One arginine dominates this site. It sits in a helix near the middle of the surface the binder covers, long enough to be packed against along its length and charged enough to attract hydrogen bonds and acidic side chains. Around it lie a greasy patch and a rim of charged residues.

The target is a three-helix bundle dimerization domain-containing protein from unclassified Rhodococcus, and the sequence used here may be only one domain of it. The binder is a nanobody. All the structures and all the verdicts on binding below were computed; nothing was measured, and whether any of these designs really binds is unknown.

Target sequence: MSPEEEQRQIKLVVDRLSLRYPEKTYAQVSDAVARAYGGFAGGRIRDFIPLLVERHADQELARAVVPVRP

Starting nanobody: DVQLVESGGGSVQAGGSLRLSCAASGKSLSTNVVGWFRQAPGKEREGVAAGLSSTGTTYYADSVKGRFTVSLDNAENTVYLQMNSLKPEDTALYYCAATGSSPSGYSGWSEFAYWGQGTQVTVSS

Predicted structure:
């Protein structure tokens, strides 16, 4: 996958997750995707990066805030 | 732990079709990326096709787009790779792989925690 196609697929991840989480703003979804994508920066092996990013961002967006235990 | 068992490999003439199966045991893969890699002799292992179970999103290597289809049977916890219009270049050992539970942002190899033993696909011209 070319770097340009990878970037295009990451934008599609934002679009898909925006539809999945209508209560979240585009910025909130975009930021979660960017955090997930940044975790793969410098990685040598880039097979399925858009899917891996989508998984991480989806988990972040779906996760309820868990109170810190005293 | 998740155990992955591939089946459906074999020999076929160019232009033919095969359907690979990957049965998962243990935990459901409903939040995982599950997919197929392949490795030909003397070459690096490469991603072929995968899906994210929770969103239904699928992804294909350019070399197999339009010929291969990945699908998930949630009831059987099984992922399939339908391979059509096979070419000699598709000859390889095909592995099923699934992501682990880790939320880590490490590089791609560390994301796929579970691997099958592989099933051989041989395409004759």

Residues are numbered sequentially along each chain as shown, not by an antibody scheme. The arginine is the target's Arg55. In the starting design, the binder's Thr31 and Gly100 gave it backbone hydrogen bonds, Thr99 added another hydrogen bond, Glu111 formed a salt bridge, and Val33 and Leu52 lay against it. The greasy patch includes the target's Phe40, Ile45, Phe48, Leu51 and Leu52. On the charged rim, the binder's Ser54, Thr55 and Thr57, all in CDR2, hydrogen-bonded to Asp58, Glu54 and Arg16.

Trial 1 made two swaps in CDR3. Computed T99W with E111M vs. the best design so far, here the starting one; negative for predicted binding. Thr99 had hydrogen-bonded to Arg55, while Trp99 lay against Leu52, Arg55 and His56. Glu111 had a salt bridge with Arg55 and a hydrogen bond to His56; Met111 had only packing, mostly around Ile45 to Ile49. Gly100 also lost its bond to Arg55. A likely reason is that methionine cannot replace the hydrogen bond to His56. The starting design stayed in place.

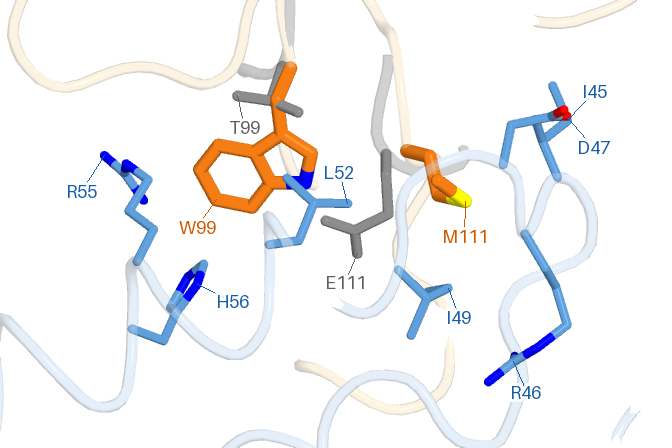
T99W and E111M with the target's Ile45, Arg46, Asp47, Ile49, Leu52, Arg55 and His56; old side chains are gray, new ones orange and target residues blue, with the old binder laid onto the new pose. Each close-up shows one of several predicted models, with close polar atoms joined by dashes; the discussion ignores those that don't recur across predictions.

The thing to know about A50M with Y106F, trial 2, is that the pair was predicted to weaken the interaction with the target. Ala50, in CDR2, rested on Phe48, and so did Met50. Tyr106, in CDR3, only grazed Gly39 and Phe40, and Phe106 did the same. The losses came nearby: Gly47's backbone hydrogen bond to Asp47, Tyr59's contact with Gln9 and Trp109's contact with Ile45. The longer methionine may have crowded its surroundings, though the pair cannot prove it. Neither swap was kept.

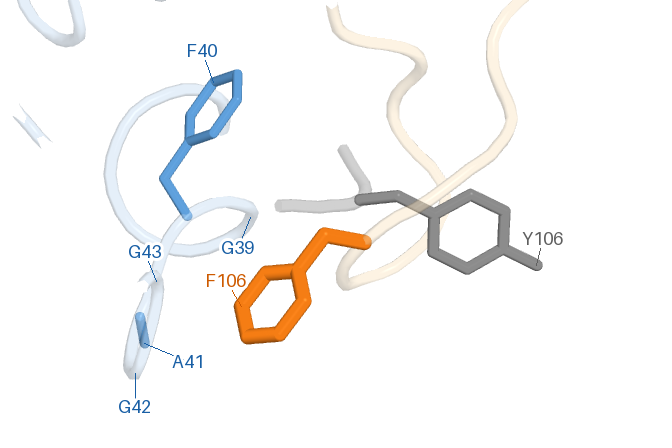
Y106F beside the target's Gly39, Phe40, Ala41, Gly42 and Gly43.

Trial 3 tried T99W again, now with W109I, also in CDR3. Against the best design so far, the pair likely loses on binding. Trp99 packed against Phe40 and Leu52 but gave up Thr99's hydrogen bond to Arg55. Trp109 had covered Ile45; Ile109 held no lasting contact with the target. The whole pose shifted, and the hydrogen bonds from Ser54 to Asp58 and from Gly100 to Arg55 disappeared. Tryptophan's bulk may not fit where threonine sat, but the shift blurs any single cause. The starting design was still the one to beat.

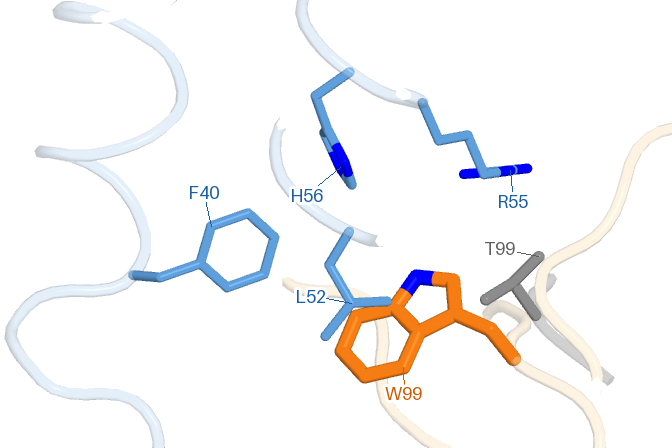
T99W with the target's Phe40, Leu52, Arg55 and His56.

Trial 4 returned to position 111 and added a neighbor. Computed G108V with E111Q vs. the best design so far; positive for predicted binding. Gly108 had little contact, whereas Val108 packed against Ile45, Arg46, Asp47 and Ile49. Gln111 gave up the salt bridge with Arg55 but kept its hydrogen bond to His56 and its packing on Phe40 and Leu52. The binder's Glu44, in the framework, also gained a salt bridge with the target's Arg44. Valine probably helped by offering a greasy side chain where glycine had none, though the two swaps were not separated. Both were carried forward.

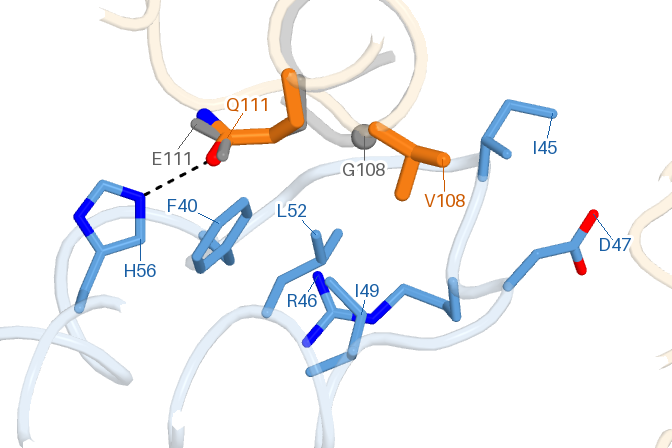
G108V and E111Q with the target's Phe40, Ile45, Arg46, Asp47, Ile49, Leu52 and His56.

The thing to know about G51D with Y106D, trial 5, is that the pair was predicted to leave the interaction with the target about as it was. Position 51, in CDR2, stayed at the edge of Leu51 either way. Tyr106 now packed against Gly39, Phe40 and His56, and Asp106 lost most of that. Ser104 picked up contacts with Phe40 and His56, while Ser54 lost its hydrogen bond to Asp58. The new Ser104 contacts may have offset the losses. The trial 4 design remained the best.

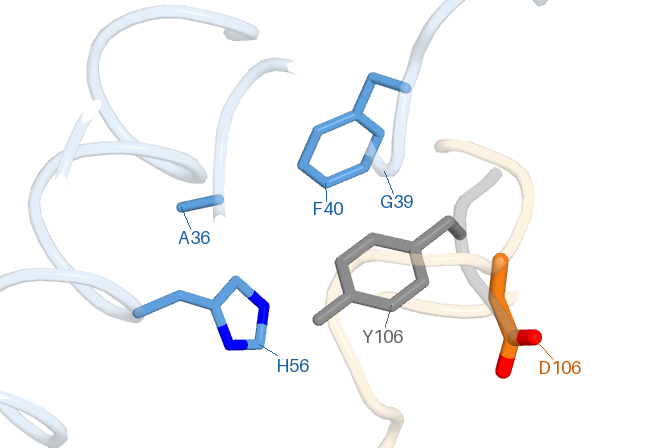
Y106D with the target's Ala36, Gly39, Phe40 and His56.

Trial 6 changed two CDR2 residues, L52W and T55A. Against the best design so far, the pair likely loses on binding, and by a wide margin. Trp52 kept Leu52's contacts with Glu54 and Arg55 and added Asp58. Ala55 lost Thr55's hydrogen bond to Glu54 and nearly all its packing there and on Arg20. In CDR1, Thr31 lost its bond to Arg55, and Val33 pulled away from Leu52 and Arg55. Alanine has no hydroxyl, which probably accounts for the missing bond to Glu54, but the share of each swap is unknown. Both were dropped.

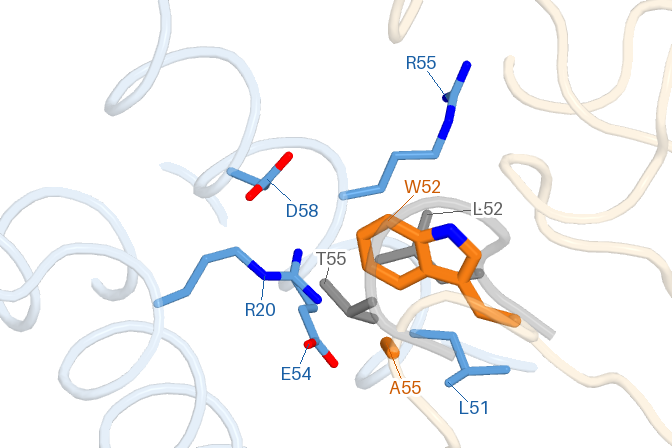
L52W and T55A with the target's Arg20, Leu51, Glu54, Arg55 and Asp58.

Trial 7 stayed in CDR2. Computed S54D with T57S vs. the best design so far; negative for predicted binding. Ser54 had hydrogen-bonded to Asp58; Asp54 instead set a negative charge near that negative residue, although its backbone bond to Arg20 survived. Ser57 kept Thr57's hydrogen bonds to Arg16 and Glu54 but lost the packing on Arg16, Leu51 and Glu54. Repulsion between the two aspartates is a plausible reason, with the lost packing a possible contributor. The best design did not change.

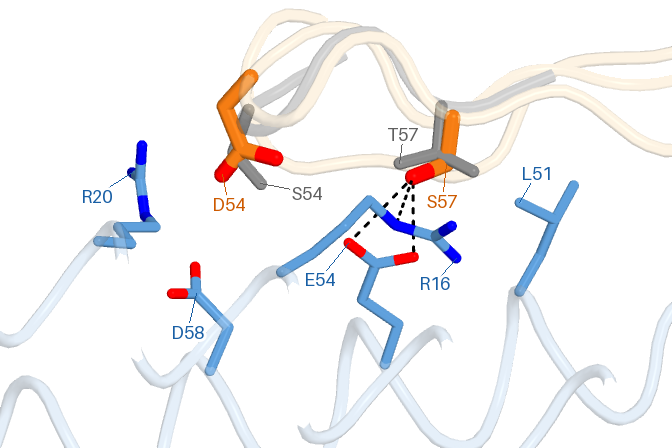
S54D and T57S with the target's Arg16, Arg20, Leu51, Glu54 and Asp58.

The thing to know about G100E with W109E, trial 8, is that the pair was predicted to leave the interaction with the target essentially alone. Both positions are in CDR3. The bond from residue 100 to Arg55 runs through the backbone, and it survived the swap. Glu109 still lay against Ile45, as Trp109 had. The only recorded loss was Thr99's packing on Arg55. With the main contacts intact, a flat result is unsurprising. Neither glutamate was adopted.

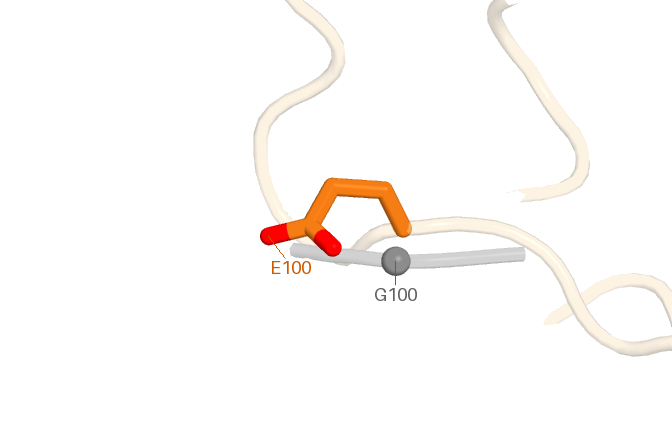
G100E, where no target residue is close enough to be drawn.

Trial 9 paired T31N in CDR1 with Y59F in CDR2. Against the best design so far, the pair likely wins on binding. Asn31 made the same backbone hydrogen bond to Arg55 as Thr31. Phe59 kept Tyr59's contacts with Met1, Phe48, Pro50 and Leu51 and added Gln9. That is a small change, and the contacts do not fully explain the gain or say which swap earned it. Both joined the best design so far.

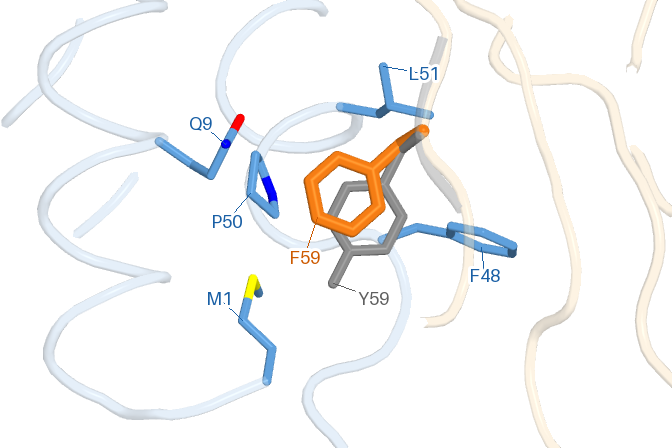
Y59F with the target's Met1, Gln9, Phe48, Pro50 and Leu51.

Trial 10 put large aromatic rings at two positions. Computed A50W with V108Y vs. the best design so far; strongly negative for predicted binding. Ala50 had rested on Phe48, and Val108 had packed against a stretch from Ile45 to Leu52. With the swaps, the model could not settle on a trustworthy arrangement, so the new contacts cannot be described. Both side chains were much larger than those they replaced, and crowding is a reasonable guess. The trial 9 design stood.

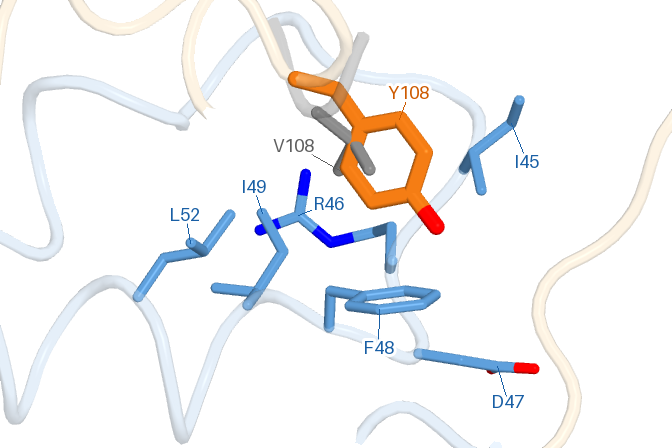
V108Y with the target's Ile45, Arg46, Asp47, Phe48, Ile49 and Leu52.

The thing to know about T99W with V108W, trial 11, is that the pair was predicted to weaken the interaction with the target severely. Trp99 packed against Leu52, Arg55 and His56 but lost the hydrogen bond to Arg55. Trp108 left Val108's whole patch and touched only Gly39. The Glu44 salt bridge with Arg44 went too, as did the hydrogen bonds from Ser54 to Asp58 and Gly100 to Arg55. Tryptophan was probably too big for valine's place. Both swaps were discarded.

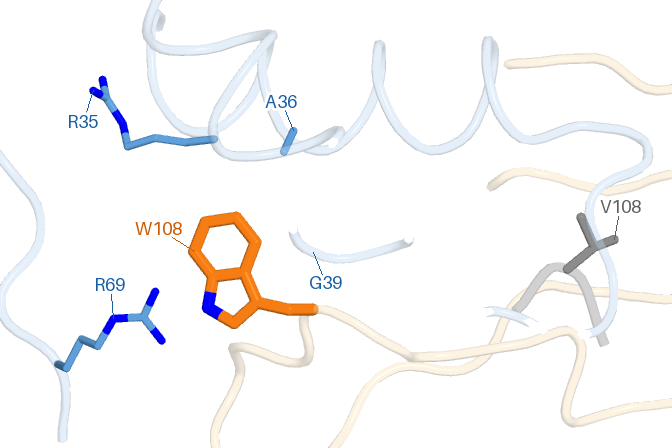
V108W with the target's Arg35, Ala36, Gly39 and Arg69, the old binder laid onto the new pose.

Trial 12 combined N32D in CDR1 with F59Y, which restored the original tyrosine. Against the best design so far, the pair likely ties on binding. Asn32 had hydrogen-bonded to Arg55, and Asp32 formed a salt bridge with it. Tyr59 kept Met1, Phe48 and Leu51 but lost Gln9 and Pro50. The opposite charge facing Arg55 may have balanced the lost packing, but the pair leaves that open. Asn32 and Phe59 stayed.

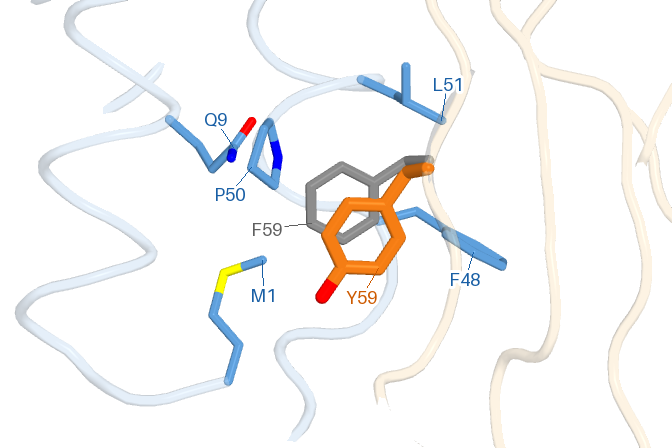
F59Y with the target's Met1, Gln9, Phe48, Pro50 and Leu51.

Trial 13 joined V33M in CDR1 to T55K in CDR2. Computed V33M with T55K vs. the best design so far; strongly negative for predicted binding. Met33 kept Leu51 and Leu52 but lost Arg55. Lys55 gave up Thr55's hydrogen bond to Glu54 and sat close to Arg20, another positive charge. Ser54's bond to Asp58 and the Glu44 salt bridge also vanished, despite scattered new packing from Pro103, Tyr106 and Gln111. Repulsion between Lys55 and Arg20 is a likely contributor. Val33 and Thr55 were retained.

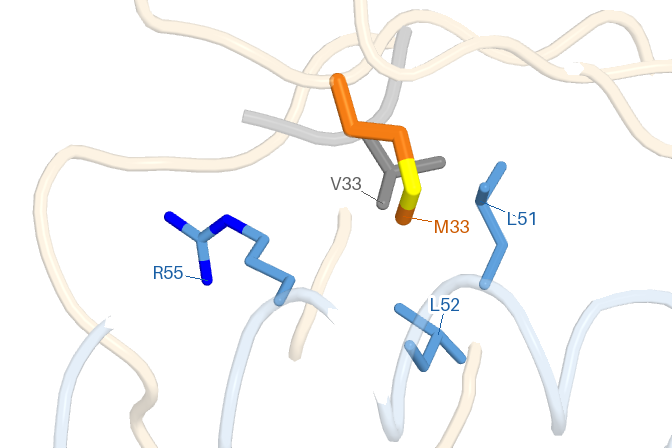
V33M with the target's Leu51, Leu52 and Arg55.

The thing to know about P103H with Y106S, trial 14, is that the pair was predicted to leave the interaction with the target about the same. Both sit in CDR3. His103, like Pro103, came only marginally near His56. Ser106 lost most of Tyr106's packing on Gly39, Phe40 and His56. Serine is far smaller than tyrosine, which fits the lost contact, but nothing in the contacts shows why the loss cost so little. The best design kept its proline and tyrosine.

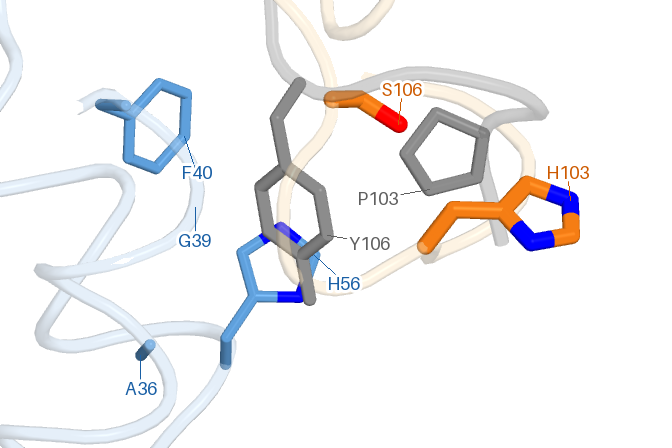
P103H and Y106S with the target's Ala36, Gly39, Phe40 and His56.

Trial 15 changed adjacent CDR3 residues, S102L and P103D. Against the best design so far, the pair likely wins on binding. Ser102 had no lasting contact with the target; Leu102 packed against Arg55, His56 and Gln59. Asp103 made no steady contact, and Val108 let go of Asp47 and Leu52. The new greasy contact from leucine is the likeliest source of the gain, though aspartate's part was not tested separately. Both were carried forward.

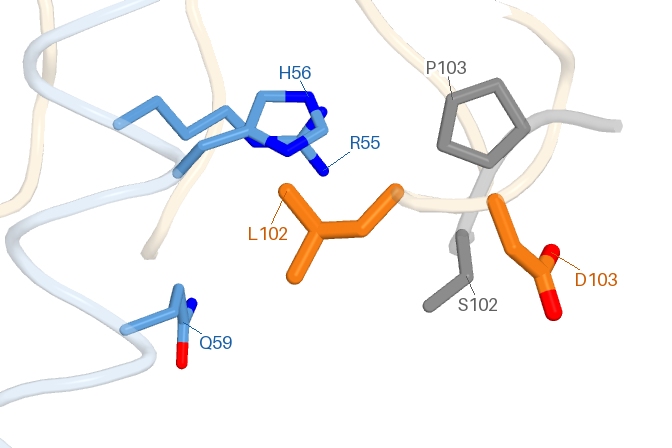
S102L and P103D with the target's Arg55, His56 and Gln59.

Trial 16 tested A50L in CDR2 and T99I in CDR3. Computed A50L with T99I vs. the best design so far; strongly negative for predicted binding. Ala50 had rested on Phe48 and Thr99 had hydrogen-bonded to Arg55. Again no dependable arrangement emerged, so what replaced those contacts is unknown. Isoleucine cannot make a side-chain hydrogen bond, which may have mattered at Arg55. Both swaps were rejected.

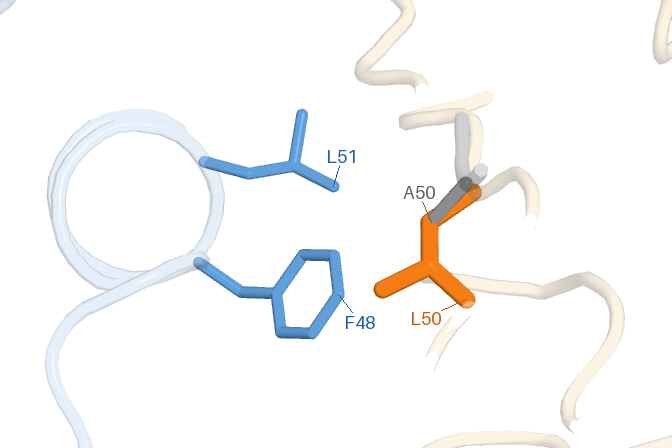
A50L with the target's Phe48 and Leu51.

The overall best was therefore the trial 15 design, predicted to bind far better than the start. It carries T31N, Y59F, S102L, P103D, G108V and E111Q.

Final nanobody: DVQLVESGGGSVQAGGSLRLSCAASGKSLSNNVVGWFRQAPGKEREGVAAGLSSTGTTFYADSVKGRFTVSLDNAENTVYLQMNSLKPEDTALYYCAATGSLDSGYSVWSQFAYWGQGTQVTVSS

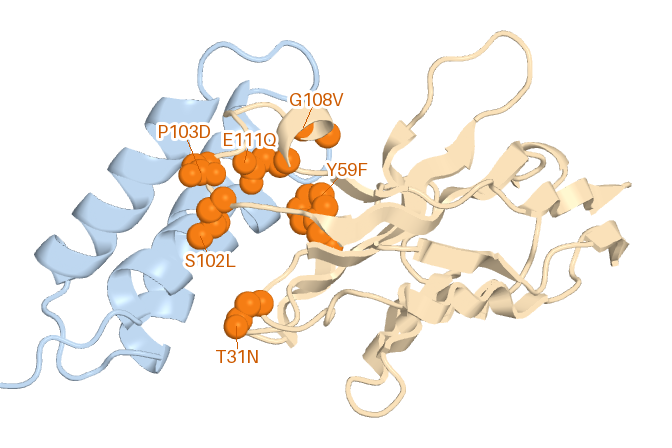
The whole final complex, with the target pale blue, the binder pale orange and the side chains that differ from the start shown as orange spheres.

What does this target want from a binder? The predictions favor surrounding Arg55 with several modest contacts: backbone hydrogen bonds from positions 31 and 100, a small hydroxyl side chain at 99, and asparagine or aspartate at 32. Every swap at 99, to tryptophan or isoleucine, fell in a losing pair.

Along the charged rim, they favor keeping Ser54, Thr55 and Thr57. An acid at 54 faces Asp58, and a lysine at 55 faces Arg20; both appeared in losing pairs. Val33 and Leu52 are also best left alone on present evidence.

Over the greasy patch, medium-sized side chains did well: valine at 108 and leucine at 102, each in a winning pair. Tyrosine and tryptophan at 108 came with large predicted losses. Position 50 seems to need something as small as alanine, since methionine, tryptophan and leucine there all fell in losing pairs. An aromatic ring suits 59, but the preference for phenylalanine over tyrosine is uncertain. At 111, glutamine's hydrogen bond to His56 looks worth keeping, even without glutamate's salt bridge.

Positions 103 and 106 look more tolerant, as does 109, where glutamate was neutral in its pair but isoleucine was in a losing one. The main things to avoid are oversized side chains in tight places, like charges facing each other on the rim, and greasy replacements for side chains that hydrogen-bond to Arg55 or His56.